Design review: a nanobody against an NmrA-like domain-containing protein

The target is an NmrA-like domain-containing protein from Dothideomycetes, a class of fungi; the sequence used may be one domain of it. The binder is a nanobody of 113 residues. Structures and outcomes here are all computed: nothing has been tested at the bench, and each effect on binding is a model's prediction. Both chains are numbered straight along the sequence shown, not by an antibody scheme.

Target sequence: MYIDFVPSLVGTENIIRGPAGSGRVSIVAREDIARLAAAVLADPDRYVGVTYDVTGREALSMEEIAATIGAARGREVRFYDETVEEAYASREGYGVPGWQLDAWVSTYTAIRSGILAPVSNALEYVTGRAPMTLAEYFGANPE

Starting binder sequence: EVQLVESGGGVVQPGGSLRLSCVASRIIVGEIIMAWYRQTPGNQRDWLATILRGGITGYADSVKGRFTVSRDNAKNTVYLQMNSLRPEDTALYYCRDYSNHYWGQGTLVTVSS

Predicted structure:
């Protein structure tokens, strides 16, 4: 999950909704991914045959993500933990194919499972600078 | 069971200051999201301030610059420092676990001359 898309998750009544439970996700800015890509392309022989897990600097629950958005916007933003059934029902009005609904809902169930929580230092190791946090992103990219 | 006990309310003149305390038991305030709300008679509770696990804070526009939320993890206590108080700040003040499970009993703040 990219930090850049996180503000768009806020729906009506300042609620983010999805079946994430108390799971955590190590979100990362696309700018930081671009920095890694540039560093690798500048010295490709150094990184031949190397695989990195690219993550953000911190693992956040959806409640923490909502609260961070709220802090940046000066208003209360909440997270509603949907069941899987509720998540499909609440998204039916978008008029998208079923595979798109599956993609949206599975992002949250992956968070619930904990598989997106691990944090690596690959970005700092390769680029010399840690990735930005969600709070730092809002400071650099005010909305 | 989780208990949240607010204190520090009282009567103060306009322009004055108060510091509210919220002592928690059976939860660790440094590991969760804590928030302050207030309620005037006949109205819904209004969100005022939030403090996150990492120490990030947020404020409602109506109190930004006048109120400061903080915490002392050693005392398991969250504070609300209220400066430049106005008569419209008169309310019952509550602390809360942000996930809406637990409220304190509230502490009354009255701002009048």
């Amino acid at each position: 999950m990219y930090i850049d898309f996180v503000p768009s998750l806020v729906g009506t009544e300042n609620i983010i909704r999805g079946p994430a439970g108390s799971g955590r996700v190590s979100i990362v800015a696309r700018e930081d991914i671009a920095r890694l890509a540039a560093a690798v392309l500048a010295d490709p022989d150094r990184y031949v045959g190397v695989t990195y897990d690219v993550t953000g600097r911190e693992a956040l629950s959806m409640e923490e993500i909502a609260a961070t958005i709220g802090a940046a916007r000066g208003r209360e933003v909440r997270f509603y933990d949907e069941t899987v059934e509720e998540a499909y029902a609440s998204r039916e009005g978008y008029g998208v194919p079923g595979w798109q609904l599956d993609a949206w809902v599975s992002t949250y169930t992956a968070i619930r499972s904990g598989i997106l929580a691990p944090v690596s230092n690959a970005l700092e190791y390769v680029t010399g600078r840690a990735p930005m946090t969600l709070a730092e992103y809002f400071g650099a990219n005010p909305e | 069971e989780v208990q949240l006990v607010e204190s520090g309310g009282g009567v103060v003149q306009p322009g004055g200051s108060l510091r509210l305390s919220c002592v928690a038991s059976r939860i660790i305030v440094g590991e969760i999201i804590m928030a302050w709300y207030r309620q005037t008679p006949g109205n819904q509770r209004d969100w005022l301030a939030t403090i996150l696990r990492g120490g990030i804070t947020g404020y409602a526009d109506s109190v930004k610059g006048r109120f400061t939320v903080s915490r002392d993890n050693a005392k398991n206590t969250v504070y609300l420092q209220m400066n430049s108080l106005r008569p419209e700040d008169t309310a019952l003040y509550y602390c809360r676990d942000y996930s809406n499970h637990y409220w304190g009993q509230g502490t009354l703040v009255t701002v009048s001359s």

In the starting model, the binder sits on a target helix that carries Glu63, Glu64, Ala67 and Thr68, and on the loop after it, around Gly74 to Glu76. From CDR1, Ile33 packs against Glu63, Glu64 and Ala67. Two framework residues cover the loop: Trp47 lies on Gly74, Arg75 and Glu76, while Tyr37 packs on Glu76 and hydrogen-bonds to it. In CDR2, Leu52 rests on Ala67 and Thr68, Ile56 meets Ala135 on another helix, and Arg53 forms a salt bridge with Glu64 although the target's Arg24, also positive, is close. In CDR3, Tyr98 packs on Ala67, Glu76 and Arg78 and hydrogen-bonds to the backbone of Val77; its own backbone bonds to Arg78. The binder's Arg96 sits near Arg78, like charge facing like. Each round below makes one edit to the best design so far.

Round 1 is Gly58Asn. Gly58 lies in the binder's CDR2 and only grazes the target's Ala71. The edit adds a polar side chain where there was none. By the model, the variant is much less likely to bind, and the starting design stays the best so far. The model finds no placement of the variant that it trusts, so there are no new contacts to read. A likely reason is that the added side chain needs room this spot doesn't have.

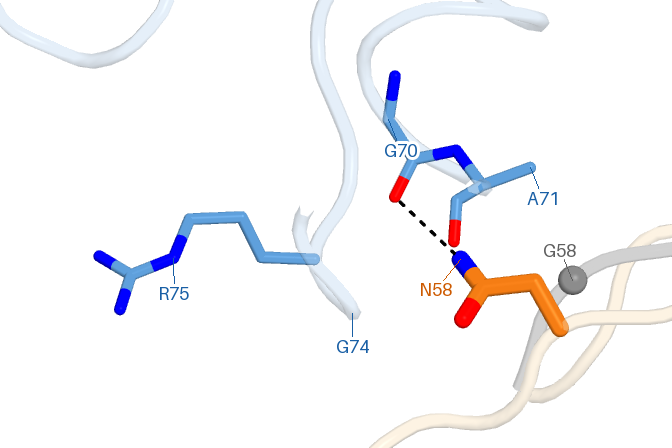
Gly58Asn beside target residues Gly70, Ala71, Gly74 and Arg75, with the old side chain in gray, the new one in orange and the target in blue. Only one of the repeated predictions is pictured each time, with dashes for its possible hydrogen bonds; the text goes by what most predictions agree on, which may be fewer bonds.

Round 2 is Gly58Phe, at the same CDR2 glycine with its slight touch on Ala71. This time the side chain is large, aromatic and greasy. Predicted affinity decreases sharply, and the edit is dropped. Once more no reliable arrangement of the two proteins emerges. Bulk is the probable problem, since a ring asks for far more space than a hydrogen atom.

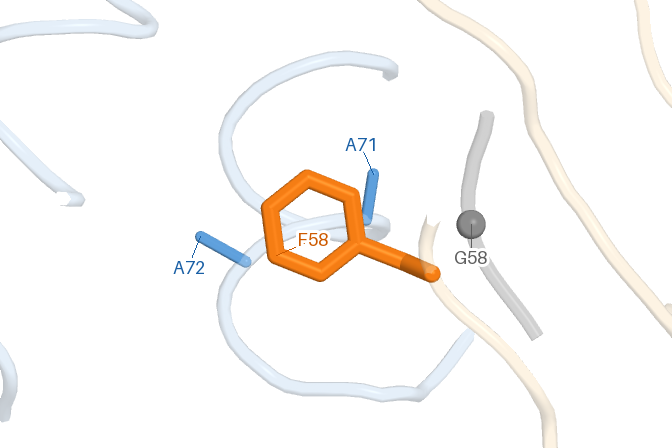
Gly58Phe, drawn with target residues Ala71 and Ala72.

Round 3 is Ile56Phe. Ile56, also in CDR2, packs on the target's Ala135. The edit trades a branched greasy side chain for a flat aromatic one. It is predicted to improve binding, and the design with Phe56 becomes the best so far. Phe56 now packs on Ala71 and Ala72. Around it, Trp47 and Thr50 also reach Ala71, and Ser99 gains a hydrogen bond to Glu64. Tyr98 gives up its packing on Glu76 and its bond to the backbone of Val77, and Arg96 is no longer crowded by Arg78. The larger greasy surface probably suits this alanine-lined patch.

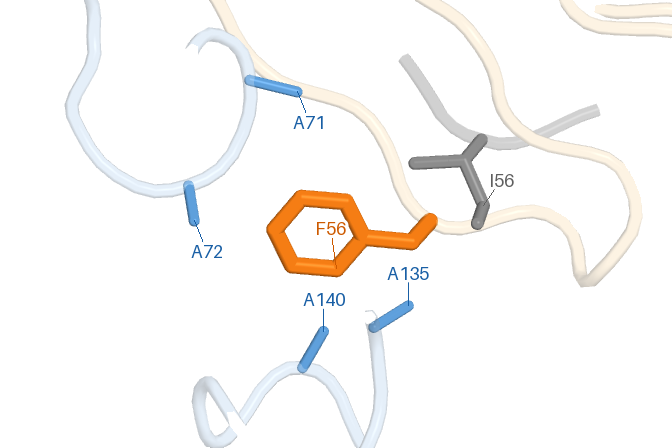
Ile56Phe, drawn with target residues Ala71, Ala72, Ala135 and Ala140.

Round 4 is Phe56His. The phenylalanine packs on Ala71 and Ala72, and histidine keeps a flat ring but makes it smaller and more polar. The model sees no clear difference in binding, so Phe56 is kept. His56 packs on Ala135 instead, and Ile33 picks up contact with Ala67. Perhaps a flat ring of either kind is enough to cover the alanines.

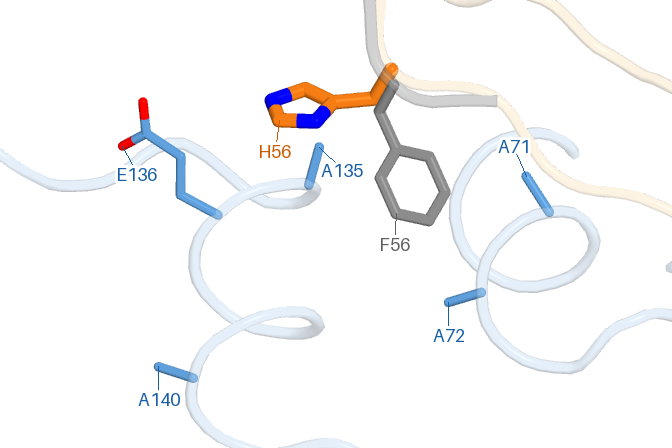
Phe56His, drawn with target residues Ala71, Ala72, Ala135, Glu136 and Ala140.

Round 5 is Leu52Tyr. Leu52 sits in CDR2 and packs on the target's Thr68. Tyrosine brings a longer, aromatic side chain with a hydroxyl group at its end. The variant is far less likely to bind, by the model, and Leu52 stays. No dependable pose comes back. The extra size is a plausible cause, as leucine already fills its place against Thr68.

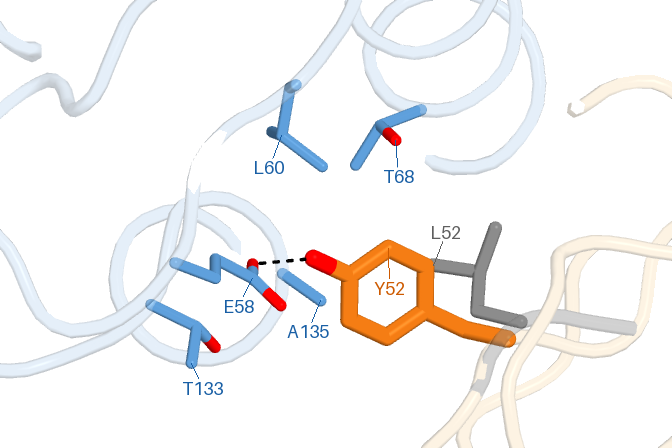
Leu52Tyr, drawn with target residues Glu58, Leu60, Thr68, Thr133 and Ala135.

Round 6 is Gly55Asp. Gly55 is in CDR2, near Phe56 in sequence, but has no lasting contact with the target. The edit puts a negative charge there. Predicted affinity increases, and Asp55 joins Phe56 in the best design so far. Yet Asp55 has no steady target contact either, so the modelled contacts don't explain the gain.

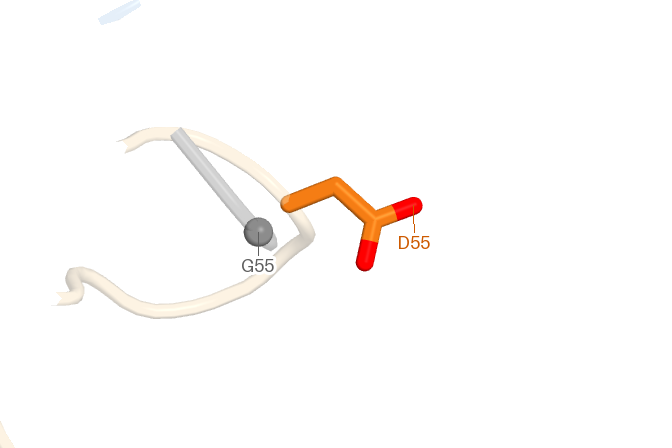
Gly55Asp, shown with no target residue close enough to be drawn.

Round 7 is Gly58Ala. The CDR2 glycine still just brushes Ala71, and alanine adds a single methyl group, the smallest side chain glycine can be given. The edit is predicted to impair binding severely, and Gly58 remains. The model offers no pose worth trusting. If space is the cause, it must be very tight; glycine's unusual backbone freedom may matter as well.

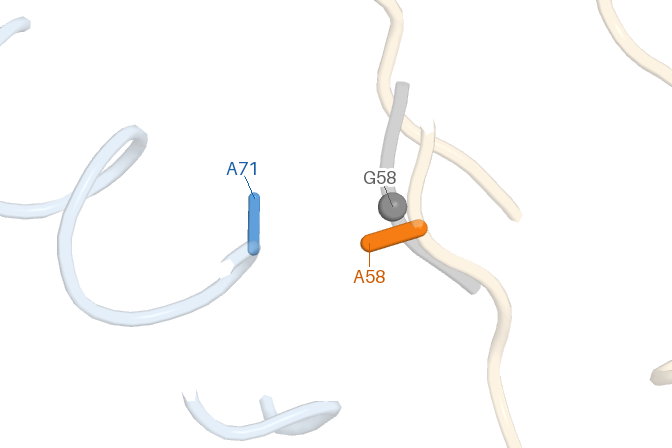
Gly58Ala, drawn with target residue Ala71.

Round 8 is Gly58Val. The old residue's light touch on Ala71 is unchanged, and the new side chain is greasy and branched close to the backbone. By the model, this variant is much less likely to bind, so it isn't carried forward. Its position on the target can't be settled with confidence. The result fits a site with no space for a side chain.

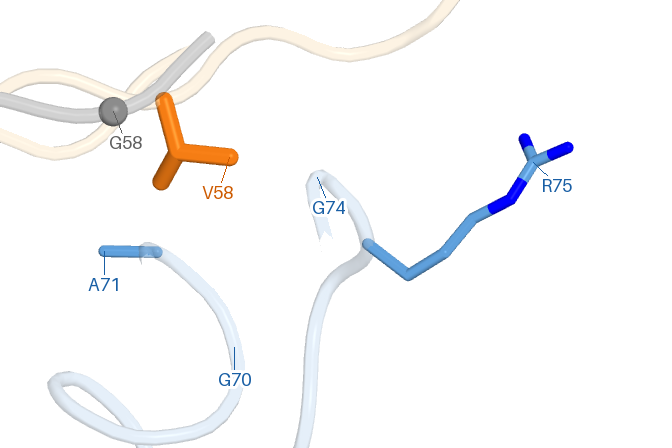
Gly58Val, drawn with target residues Gly70, Ala71, Gly74 and Arg75.

Round 9 is Leu52His. Leu52 packs on Thr68 from CDR2, and histidine replaces its greasy side chain with a polar ring. The variant is less likely to bind, by the model, and leucine is retained. His52 still packs on Thr68, so the contact itself survives. What is lost may be leucine's greasy character, which a polar ring supplies less well.

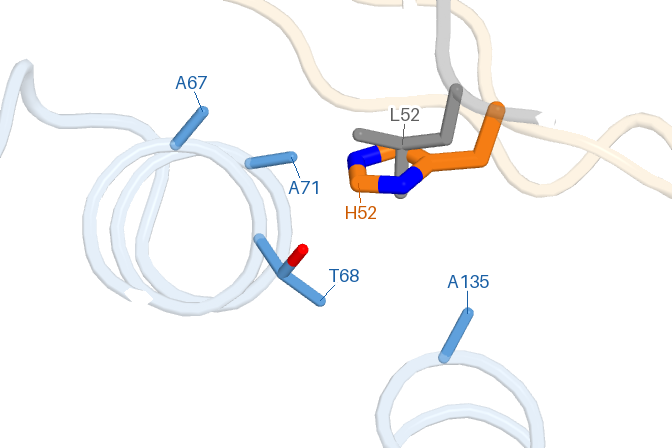
Leu52His, drawn with target residues Ala67, Thr68, Ala71 and Ala135.

Round 10 is Asn100Tyr. Asn100 is in CDR3 and makes no steady contact with the target. The edit swaps a small polar side chain for a large aromatic one. It is predicted to improve binding, and the best design so far now carries Phe56, Asp55 and Tyr100. Tyr100 has no steady contact of its own, and the neighboring His101 even loses its packing on Glu63. The contacts leave this gain unexplained.

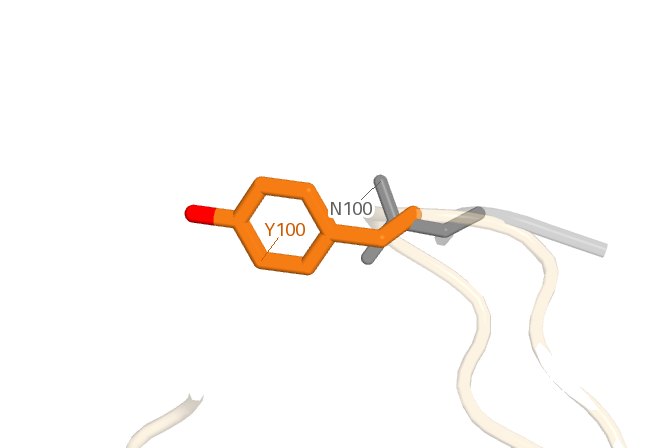
Asn100Tyr, shown with no target residue close enough to be drawn.

Round 11 is Gly58Tyr, which would place a large ring with a hydroxyl group at the CDR2 glycine that skims Ala71. Predicted affinity falls steeply, and the glycine is kept. The model can't place this variant reliably on the target. Size again seems the simplest explanation, and the hydroxyl group offers no visible rescue.

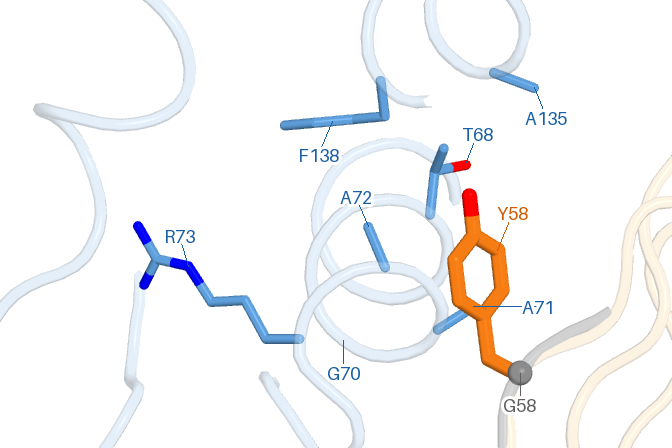
Gly58Tyr, laid onto the earlier design's pose, with target residues Thr68, Gly70, Ala71, Ala72, Arg73, Ala135 and Phe138.

Round 12 is His101Asn. His101, in CDR3, hydrogen-bonds to the target's Glu63. Asparagine is also polar, but smaller and without a ring. Predicted binding is essentially unchanged, so His101 stays. Asn101 merely skims Glu63, and Tyr98 loses its packing on that residue too. The hydrogen bond probably adds little to the prediction.

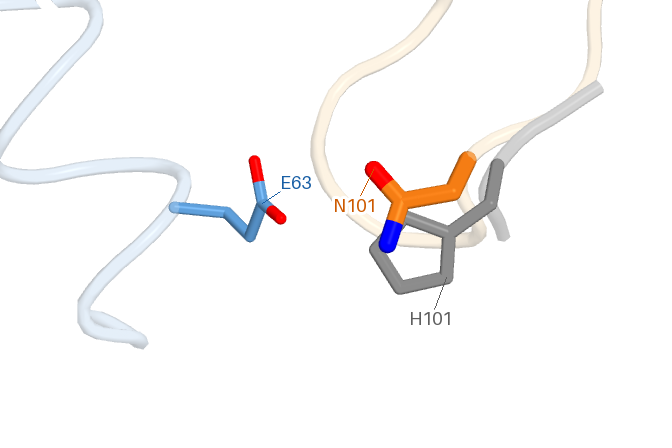
His101Asn, drawn with target residue Glu63.

Round 13 is Gly58Leu, a flexible greasy side chain in place of the glycine that lightly meets Ala71. The edit is predicted to impair binding badly, and the best design so far stands. There is no trustworthy pose to inspect. Being greasy like the nearby alanine doesn't help here, presumably because the side chain has nowhere to go.

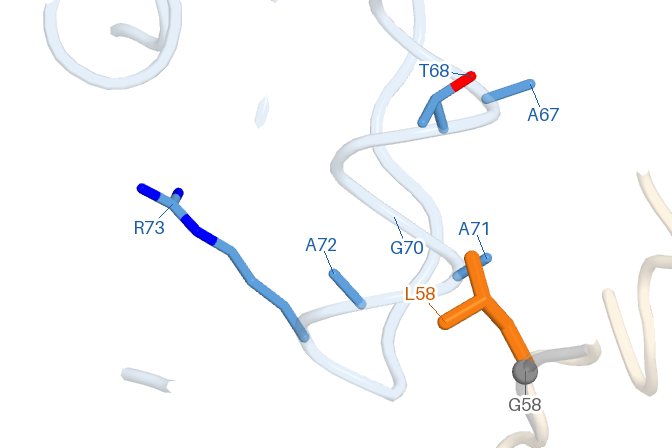
Gly58Leu, laid onto the earlier design's pose, with target residues Ala67, Thr68, Gly70, Ala71, Ala72 and Arg73.

Round 14 is Phe56Tyr. In the current model Phe56 packs on Ala135 and Glu136, and the edit adds just a hydroxyl group to its ring. The two versions are about equally likely to bind, by the model, and Phe56 remains. Tyr56 packs on the same two residues. The ring probably does most of the work, with the hydroxyl group adding little.

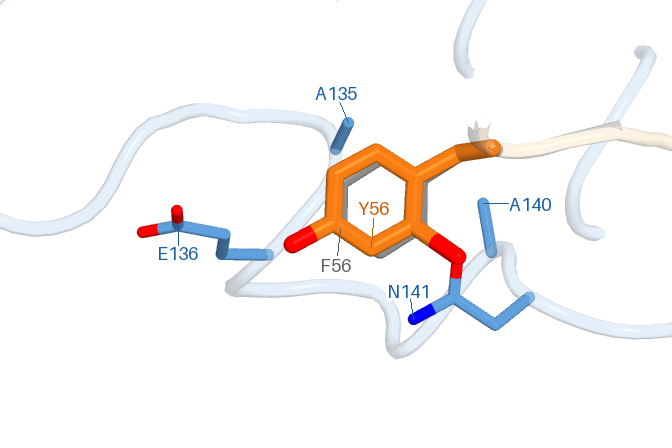
Phe56Tyr, drawn with target residues Ala135, Glu136, Ala140 and Asn141.

Round 15 is Arg53Lys. Arg53, in CDR2, has a salt bridge with Glu64 but also lies near the target's Arg24. Lysine keeps the positive charge on a slimmer side chain. Predicted affinity holds about level, and arginine is kept. Lys53 only touches Glu58 lightly; the salt bridge is gone, as is Ser99's hydrogen bond to Glu64. Moving away from Arg24's like charge may offset part of that loss.

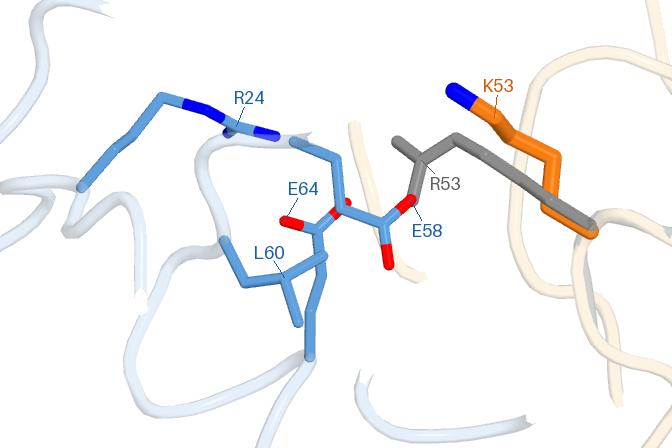
Arg53Lys, drawn with target residues Arg24, Glu58, Leu60 and Glu64.

Round 16 is Tyr98Thr. Tyr98, in CDR3, packs on Glu63 and Ala67, and threonine is much smaller, with no ring. The variant is less likely to bind, by the model, and Tyr98 stays. Thr98 just grazes the same two residues. Ser99 now packs on Glu64 and His101 on Glu63, but these gains don't seem to make up for the lost aromatic surface.

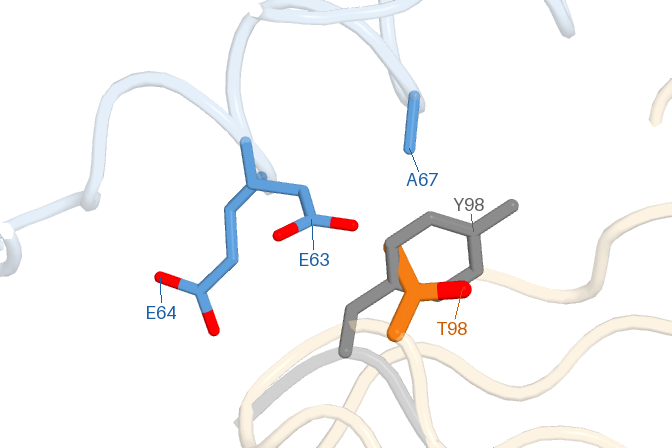
Tyr98Thr, drawn with target residues Glu63, Glu64 and Ala67.

Round 17 is Tyr59Asn. Tyr59, at the end of CDR2, lightly touches Ala71 and Gly74, and asparagine is smaller and more polar. The model predicts no real change in binding, and the edit isn't adopted. Asn59 touches the same residues just as lightly. Trp47 adds packing on Gly70, and Asp61 packs on Gly74 and forms a backbone-to-backbone hydrogen bond with it, while Ser99 loses its bond to Glu64. The tyrosine ring was making little contact, so little is lost with it.

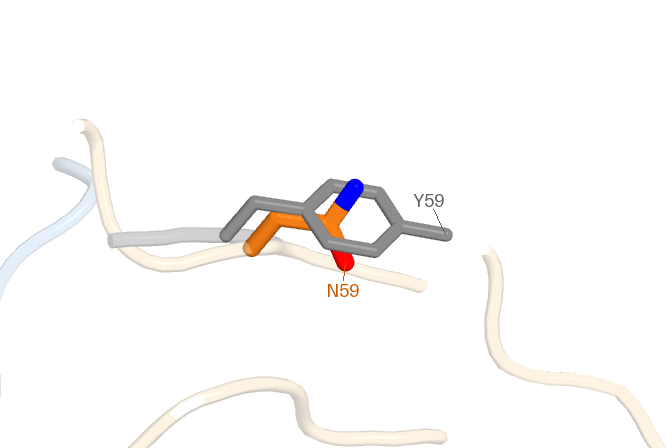
Tyr59Asn, shown with no target residue close enough to be drawn.

The overall best is therefore the starting design with Gly55Asp/Ile56Phe/Asn100Tyr. By the model it is much more likely to bind than the start, though confidence in its predicted interface is only moderate.

Final binder sequence: EVQLVESGGGVVQPGGSLRLSCVASRIIVGEIIMAWYRQTPGNQRDWLATILRGDFTGYADSVKGRFTVSRDNAKNTVYLQMNSLRPEDTALYYCRDYSYHYWGQGTLVTVSS

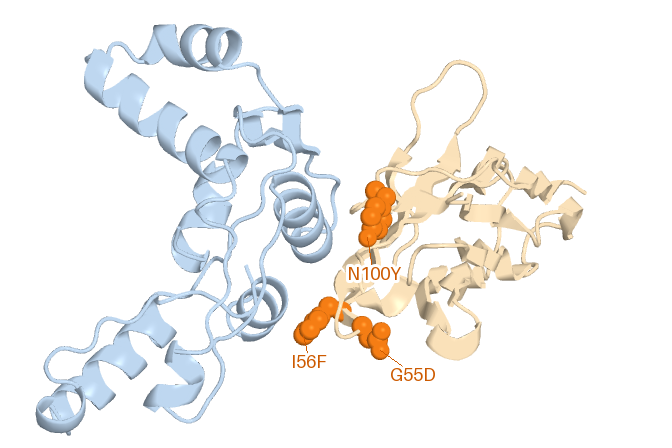
The whole final complex, with the target in pale blue, the binder in pale orange and the side chains that differ from the start as orange spheres.

For the next binder, the predictions favor a greasy and aromatic surface over the target's alanine-rich helices, with polar and positive groups meeting its glutamates. At binder position 56, a flat ring is the choice: phenylalanine improves on isoleucine, and histidine or tyrosine does about as well. Position 52 favors leucine against Thr68; a polar ring is worse there, and a larger one much worse. Position 98 favors tyrosine on Glu63 and Ala67 over small threonine.

Position 58 should stay glycine. All six replacements, from alanine to tyrosine, are predicted to do great harm, whatever their polarity.

Positions 53, 59 and 101 look more forgiving, at least for the one replacement tried at each. Asp55 and Tyr100 are worth keeping on the strength of the predictions, but without contacts to explain them they are weak grounds for a general rule. Ile33, Tyr37, Trp47, Thr50, Arg96 and Ser99 also meet the target in the final model, where Arg96 now forms a salt bridge with Glu63. None of these was varied, so their importance is inferred from contacts alone.